User: An exposed phenylalanine, set among lysines and arginines, stands out at this site on an MPN domain-containing protein from Bacillota. How does a 66-residue minibinder meet it?

The target sequence is: MPEDAVKFFSYLALLDQEHFDTVFLNTKNEVLGKKNIFKGSLDACVAHPREIFKEAFRMSAASIICAHNHPSGDPHPSKEDIIVGKRLHEVGRLMGVELLDFIVIGHNGRYFSFKEKEIFERRM

The starting binder is: DPEVERRTEENLAEMKELLKYSDKLPIDDRAHLATLYFDVASGIRTDPDEVRREIRKIKRKFKEAQ

Predicted complex (target, then binder):
């Protein structure tokens, strides 16, 4: 699962500025669509869930995966990355649109998967 | 301020319950509720009276959706 999502989002490693992209999945884990939500540094004020969940509801998505790149090449999540990922996971759980993973893409095949590192299970 | 913190927690708890049943709302209202919850939980919105007013508007939308 994490390896497949990382491959899908590997194009983010090639970008020279930060992008935040979301892929939307149906109940069979088939891709319904993908959307660039914003460009620029991830910040709770700009990581606005309205666009993510509005698109999820429009597509009748069962789940989503979010990915974000660090042009520096270091995939270690910032404090803001952690906050945004955990809050999106909480909102998704409450609304029935599961956030399957939140992935930070770096260089040379490096990545940080919140699911793989069990970030969603940690207290806020 | 302990009183602000307490009222914020009350608002969050109520929004949490509303989110569980939000499939009854039109898409724009569901997205609005999701955003309001996110903003309050993340500390972006800190005025509990403003949040309470928004919650009341959303609750009215639930009645209209019946």
């Amino acid at each position: 699962m994490p390896e497949d999502a990382v491959k899908f989002f590997s194009y983010l490693a090639l970008l020279d500025q930060e992008h935040f992209d979301t892929v939307f999945l149906n109940t069979k884990n088939e891709v319904l669509g993908k959307k660039n939500i914003f460009k620029g540094s991830l910040d709770a004020c700009v990581a606005h869930p309205r666009e993510i969940f509005k698109e999820a509801f429009r597509m009748s998505a069962a789940s989503i995966i979010c990915a974000h790149n660090h042009p520096s090449g270091d995939p270690h999540p910032s404090k803001e990355d952690i906050i945004v990922g955990k809050r999106l996971h909480e909102v998704g759980r409450l609304m029935g649109v599961e956030l399957l993973d939140f992935i930070v893409i770096g260089h040379n095949g490096r990545y940080f998967s919140f699911k793989e590192k069990e970030i969603f299970e940690r207290r806020m | 301020d302990p009183e602000v913190e307490r009222r914020t927690e009350e608002n969050l708890a109520e929004m949490k319950e509303l989110l569980k049943y939000s499939d009854k709302l039109p898409i724009d209202d569901r997205a609005h509720l999701a955003t309001l919850y996110f903003d309050v939980a993340s500390g972006i919105r800190t005025d509990p009276d403003e949040v309470r007013r928004e919650i009341r508007k959303i609750k009215r939308k639930f009645k209209e959706a019946q």

Expert: Mainly through its second helix. Binder I27 and R30 rest on that phenylalanine, target F57, and binder D28 forms a salt bridge with target K54. Farther along, binder F38 lies among target P49, V84, R87, L88 and V91. All structures and binding effects here are computed, not measured, and may be mistaken.

User: Is the S22->T/R30->E/F38->L/I44->L mutant worth synthesizing for tighter binding?

Expert: No, it is predicted to bind worse. In the starting binder, S22 grazes target M95, R30 covers target F57, F38 fills its largely hydrophobic pocket, and I44 touches target A44 and C45. The mutant has no reliable pose, and no single edit can be blamed.

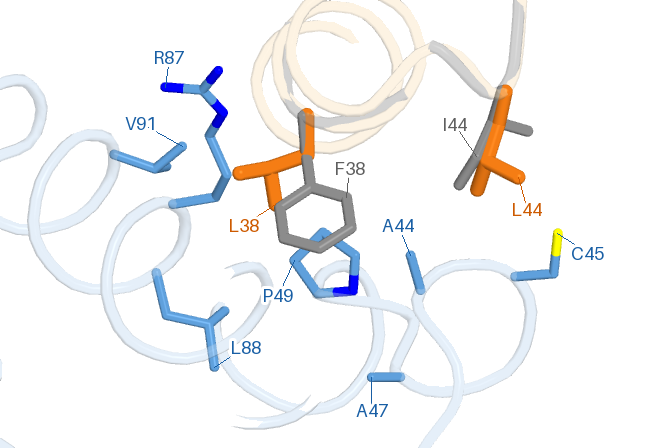
Binder F38->L/I44->L, overlaid on the earlier pose near target C45, P49 and L88, with old side chains gray, new ones orange and target residues blue. In every panel, a dashed line is a polar contact in that particular model; the text counts only contacts that most of the models share.

User: Does A31->R bind less or more avidly than the starting design?

Expert: Less avidly, by prediction. Binder A31 sits against target K54, and the arginine mutant finds no convincing placement. A long, positive side chain probably fits poorly so close to a lysine.

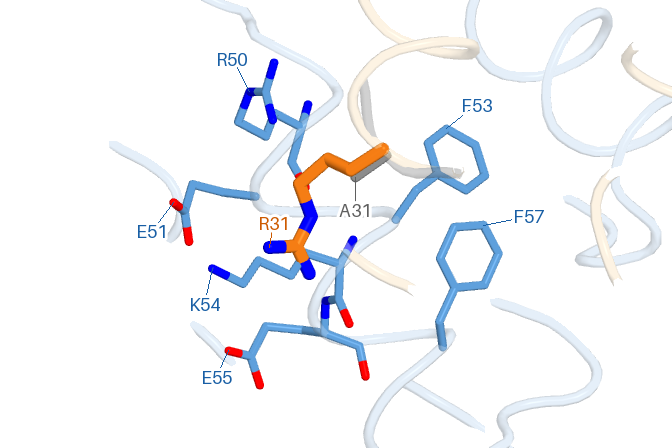
Binder A31->R, overlaid on the earlier pose near target R50, F53 and K54.

User: Would T35->E outcompete the starting design?

Expert: Yes, by a wide predicted margin, so it becomes the current lead. Binder T35 touches target H48 and hydrogen-bonds to the backbone of target R50, whereas E35 lies against target P49 and R50. Binder H32 loses its hydrogen bond to R50, but binder I27, A34 and F38 gain contacts with target R58, F53 and A44, respectively. Glutamate suits a helix better than beta-branched threonine does, which may help the whole helix settle.

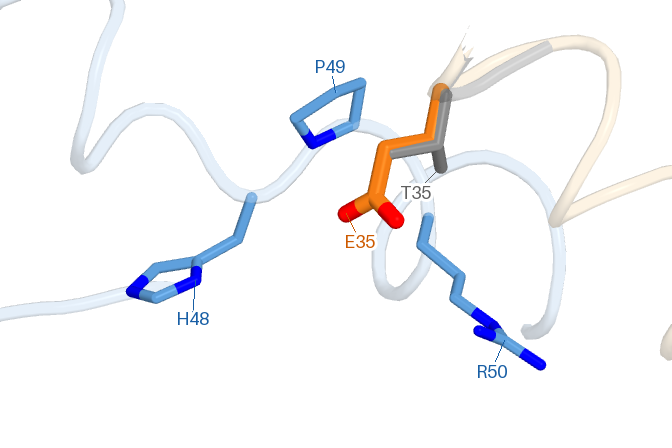
Binder T35->E beside target H48, P49 and R50.

User: Is R30->K worth making?

Expert: No, the prediction is weaker binding than the current lead. Both side chains at binder position 30 lean on target F57, so the contacts leave the drop unexplained. Perhaps arginine's flat guanidinium group covers the ring better.

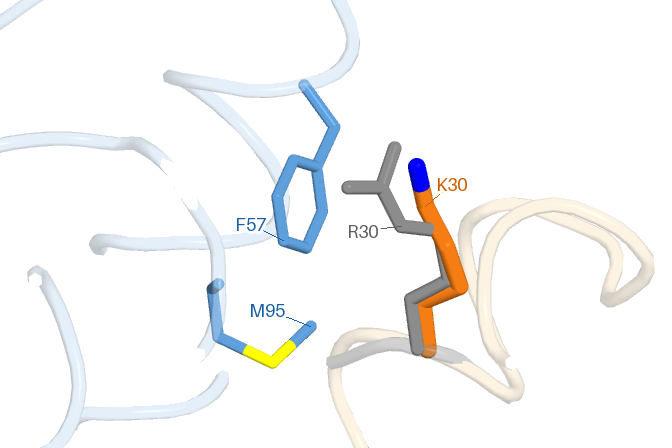
Binder R30->K near target F57 and M95.

User: Does I27->W bind more avidly or less?

Expert: Much less avidly, the prediction says. Binder I27 nestles among target K54, F57 and R58, and with tryptophan there is no dependable pose. The indole may be the wrong size and shape for that niche.

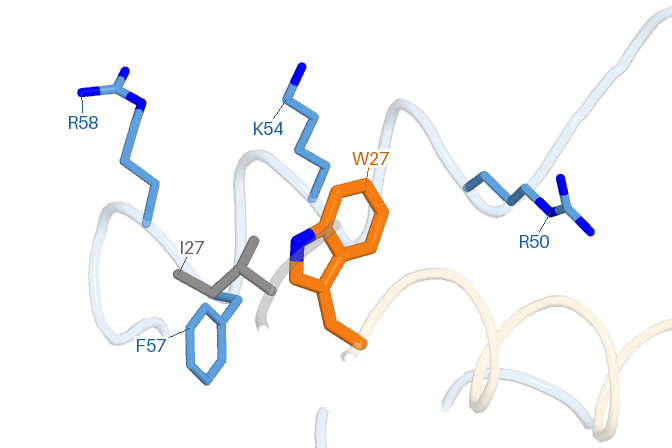
Binder I27->W near target K54, F57 and R58.

User: Would I27->V/R30->H/F38->Y/S42->T outcompete the current lead?

Expert: No, it is expected to lose badly. The edits shorten both binder residues on target F57, add a hydroxyl to the ring beside target P49 and L88, and branch a serine that skims target I83 and R87. No trustworthy complex emerges, and their effects cannot be separated.

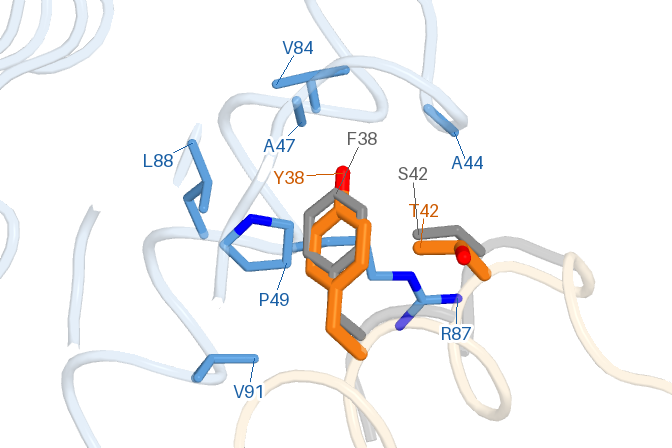
Binder F38->Y/S42->T near target P49, R87 and L88.

User: Does L19->Y/D28->S/R30->E/F38->Y merit synthesis?

Expert: No, its predicted binding is far worse. In the current lead, L19 meets target L94 and M95, D28 pairs with target K54, R30 rests on target F57, and F38 sits by target P49 and L88. All four supports change together, and the mutant's pose is too uncertain to show which matters most.

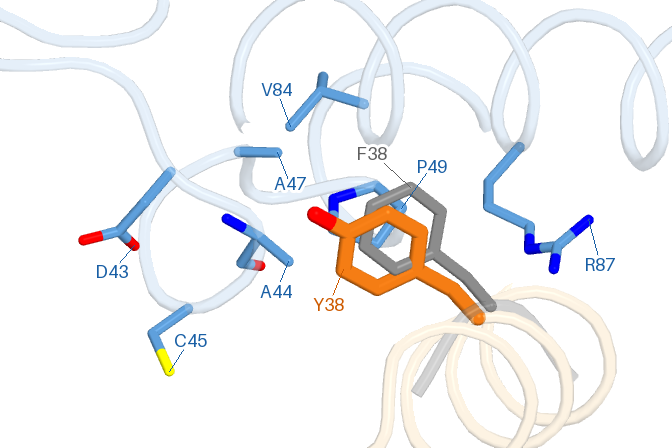
Binder F38->Y, overlaid on the earlier pose near target P49, V84 and R87.

User: Is I27->S a less or more avid binder?

Expert: Far less avid, as modelled. It has no credible pose, and serine offers little to replace isoleucine's contact with target F57 and the stems of K54 and R58. Since tryptophan also fares badly, binder position 27 seems to need a medium-sized hydrophobic group.

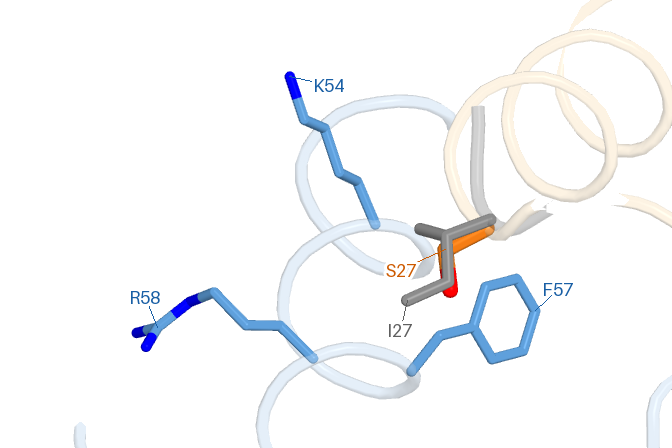
Binder I27->S near target K54, F57 and R58.

User: Would S42->I beat the current lead to the target?

Expert: No, it is predicted to lose. Isoleucine presses on target I83 and R87, which binder S42 only brushes. Binder E35 also gains a salt bridge to target R50, and binder F38 reaches target V84, but binder F38 and I44 both lose target A44. The extra bulk may shift this end of the helix, so more contact need not mean a better fit.

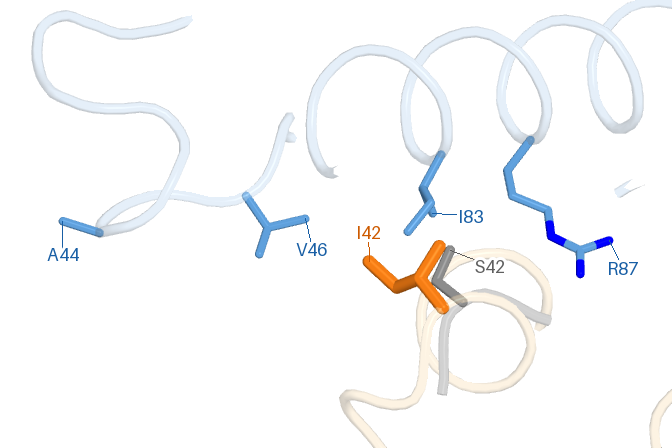
Binder S42->I near target A44, I83 and R87.

User: Is K20->R/R30->K/A34->W/I44->F worth synthesizing?

Expert: No, it is expected to bind far worse. In the lead, K20 grazes target L94, R30 covers target F57, A34 tucks against target F53 and M95, and I44 meets target A44 and C45. The mutant cannot be placed with confidence. Tryptophan might crowd the alanine's space, but that edit is not isolated, and R30->K is already unfavorable alone.

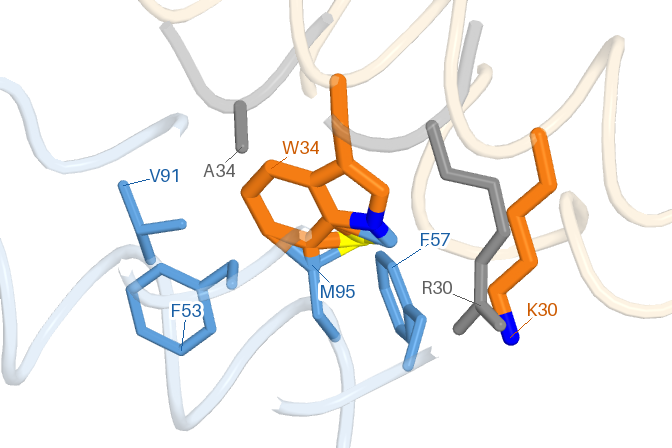
Binder A34->W/R30->K near target F53, F57 and M95.

User: Does S42->N bind less or more avidly?

Expert: Far less avidly in the prediction. Binder S42 makes only glancing contact with target A44, I83 and R87, yet asparagine leaves no reliable pose. With a polar and a hydrophobic replacement both falling behind, serine's small size may be what counts.

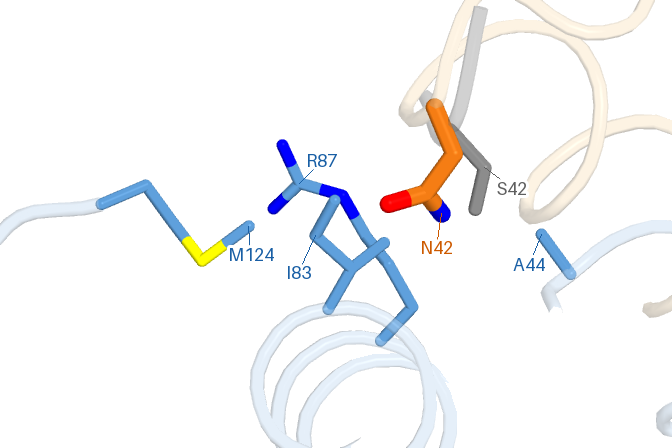
Binder S42->N, overlaid on the earlier pose near target A44, I83 and R87.

User: Would D28->N outcompete the current lead?

Expert: No, it is predicted to trail far behind. The salt bridge from binder D28 to target K54 becomes a neutral hydrogen bond, and binder I27 loses target R58. A new salt bridge from binder E35 to target R50 does not compensate. Because the two side chains are so alike in shape, the negative charge probably matters on this basic patch.

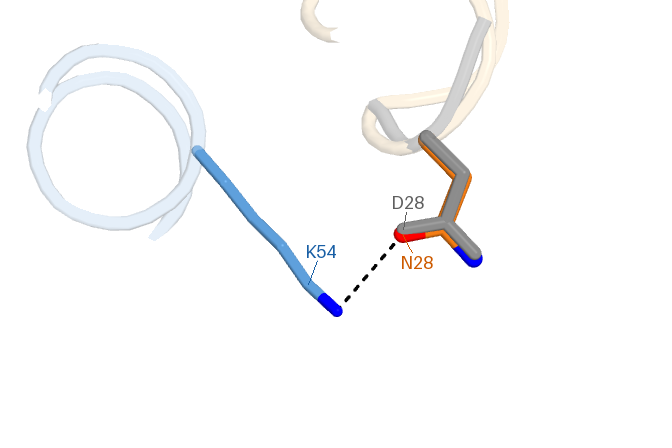
Binder D28->N beside target K54.

User: Is F38->I worth making for tighter binding?

Expert: Yes, likely: it is predicted to bind better and becomes the current lead, retaining E35. Isoleucine keeps target P49, R87 and L88, gives up target A44 and A47, and picks up target V91, which binder L19 now reaches too. Binder Y37 loses target L94, and binder I44 leaves target A44 and C45. The compact side chain may seat better in the pocket than the ring does.

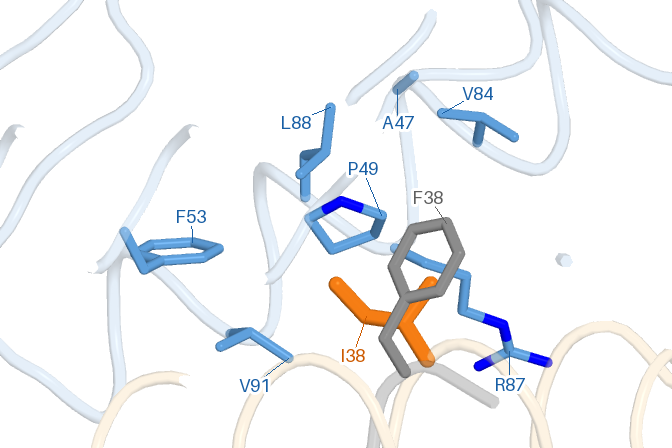
Binder F38->I among target P49, R87, L88 and V91.

User: Does H32->Y bind less or more avidly than that?

Expert: About equally avidly, by prediction, so the lead keeps histidine. Either ring at binder position 32 lies against target R50, and the larger one adds no new partner.

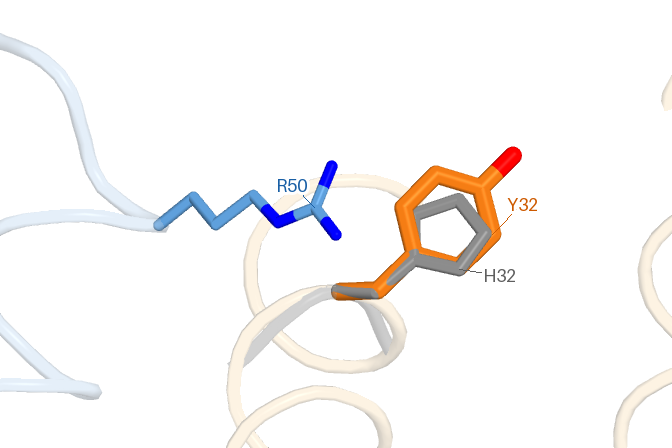
Binder H32->Y beside target R50.

User: Would A31->R outcompete the current lead on this background?

Expert: No, it is predicted to lose heavily. Binder A31 is now enclosed by target R50, F53 and K54, and arginine again yields no convincing pose. Crowding and charge repulsion are both plausible causes.

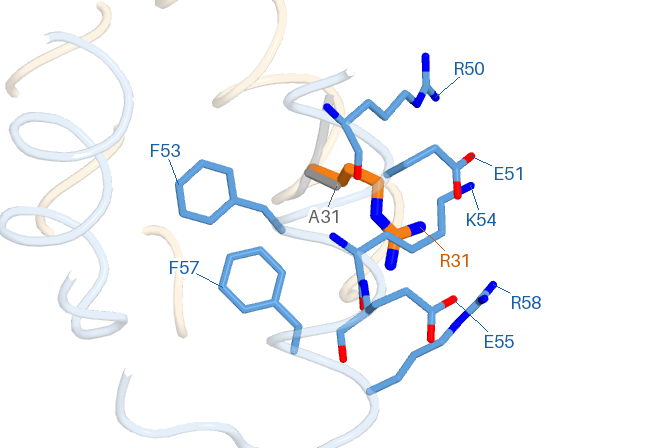
Binder A31->R, overlaid on the earlier pose near target R50, F53 and K54.

User: Is H32->Y/E35->A/F62->L/A65->V worth synthesizing?

Expert: Yes, likely, since it is predicted to bind better, and all four edits carry forward. Binder Y32 stays on target R50, and binder A35 keeps glutamate's contacts with target P49 and R50. Binder positions 62 and 65, in the third helix, have no lasting target contact before or after. The contacts do not explain the gain, and no edit can claim it alone, though position 35 apparently does not need a negative charge.

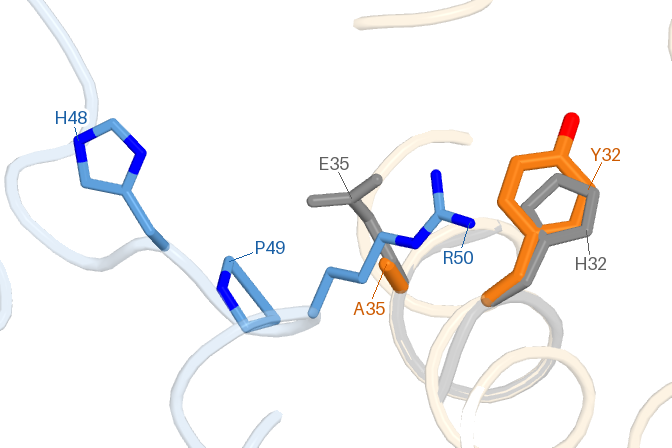
Binder E35->A/H32->Y near target H48, P49 and R50.

User: Which design comes out best overall?

Expert: That mutant does. It differs from the start by H32->Y/T35->A/F38->I/F62->L/A65->V, and is predicted to bind far better, with a confidently modelled interface.

Its sequence is: DPEVERRTEENLAEMKELLKYSDKLPIDDRAYLAALYIDVASGIRTDPDEVRREIRKIKRKLKEVQ

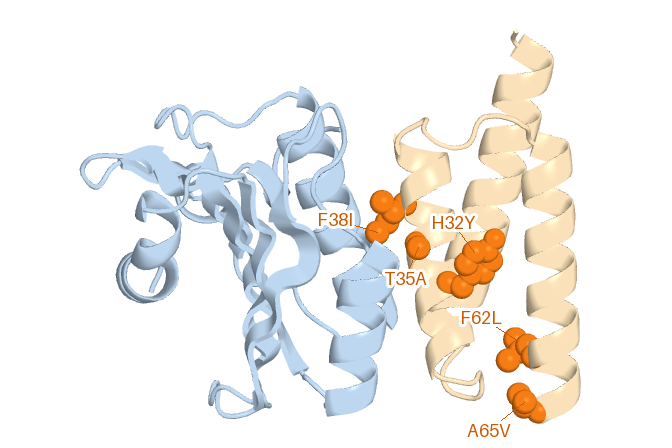
The final complex, with the target pale blue, the binder pale orange and side chains that differ from the start as orange spheres.

User: What does this target want from a binder?

Expert: The predictions favor a closely fitted helix with modest hydrophobic side chains at key points: binder I27 among target K54, F57 and R58, and binder I38 against target P49, R87, L88 and V91. Between them, binder A31, A34 and A35 lie close to target P49, R50, F53 and K54. Position 35 appears to suit helix-friendly alanine or glutamate over threonine, and position 32 takes histidine or tyrosine.

They also favor arginine at binder position 30, over target F57, and aspartate at 28, although its salt bridge to target K54 is not among the final model's contacts. In that model, binder K16 and Y37 make polar contacts with target E90, binder L19 covers target V91, L94 and M95, and the backbone of binder A41 hydrogen-bonds to target R87. None of those residues is varied alone.

On the binder, the predictions argue against arginine at 31, tryptophan or serine at 27, neutralizing D28, trading R30 for lysine and enlarging S42.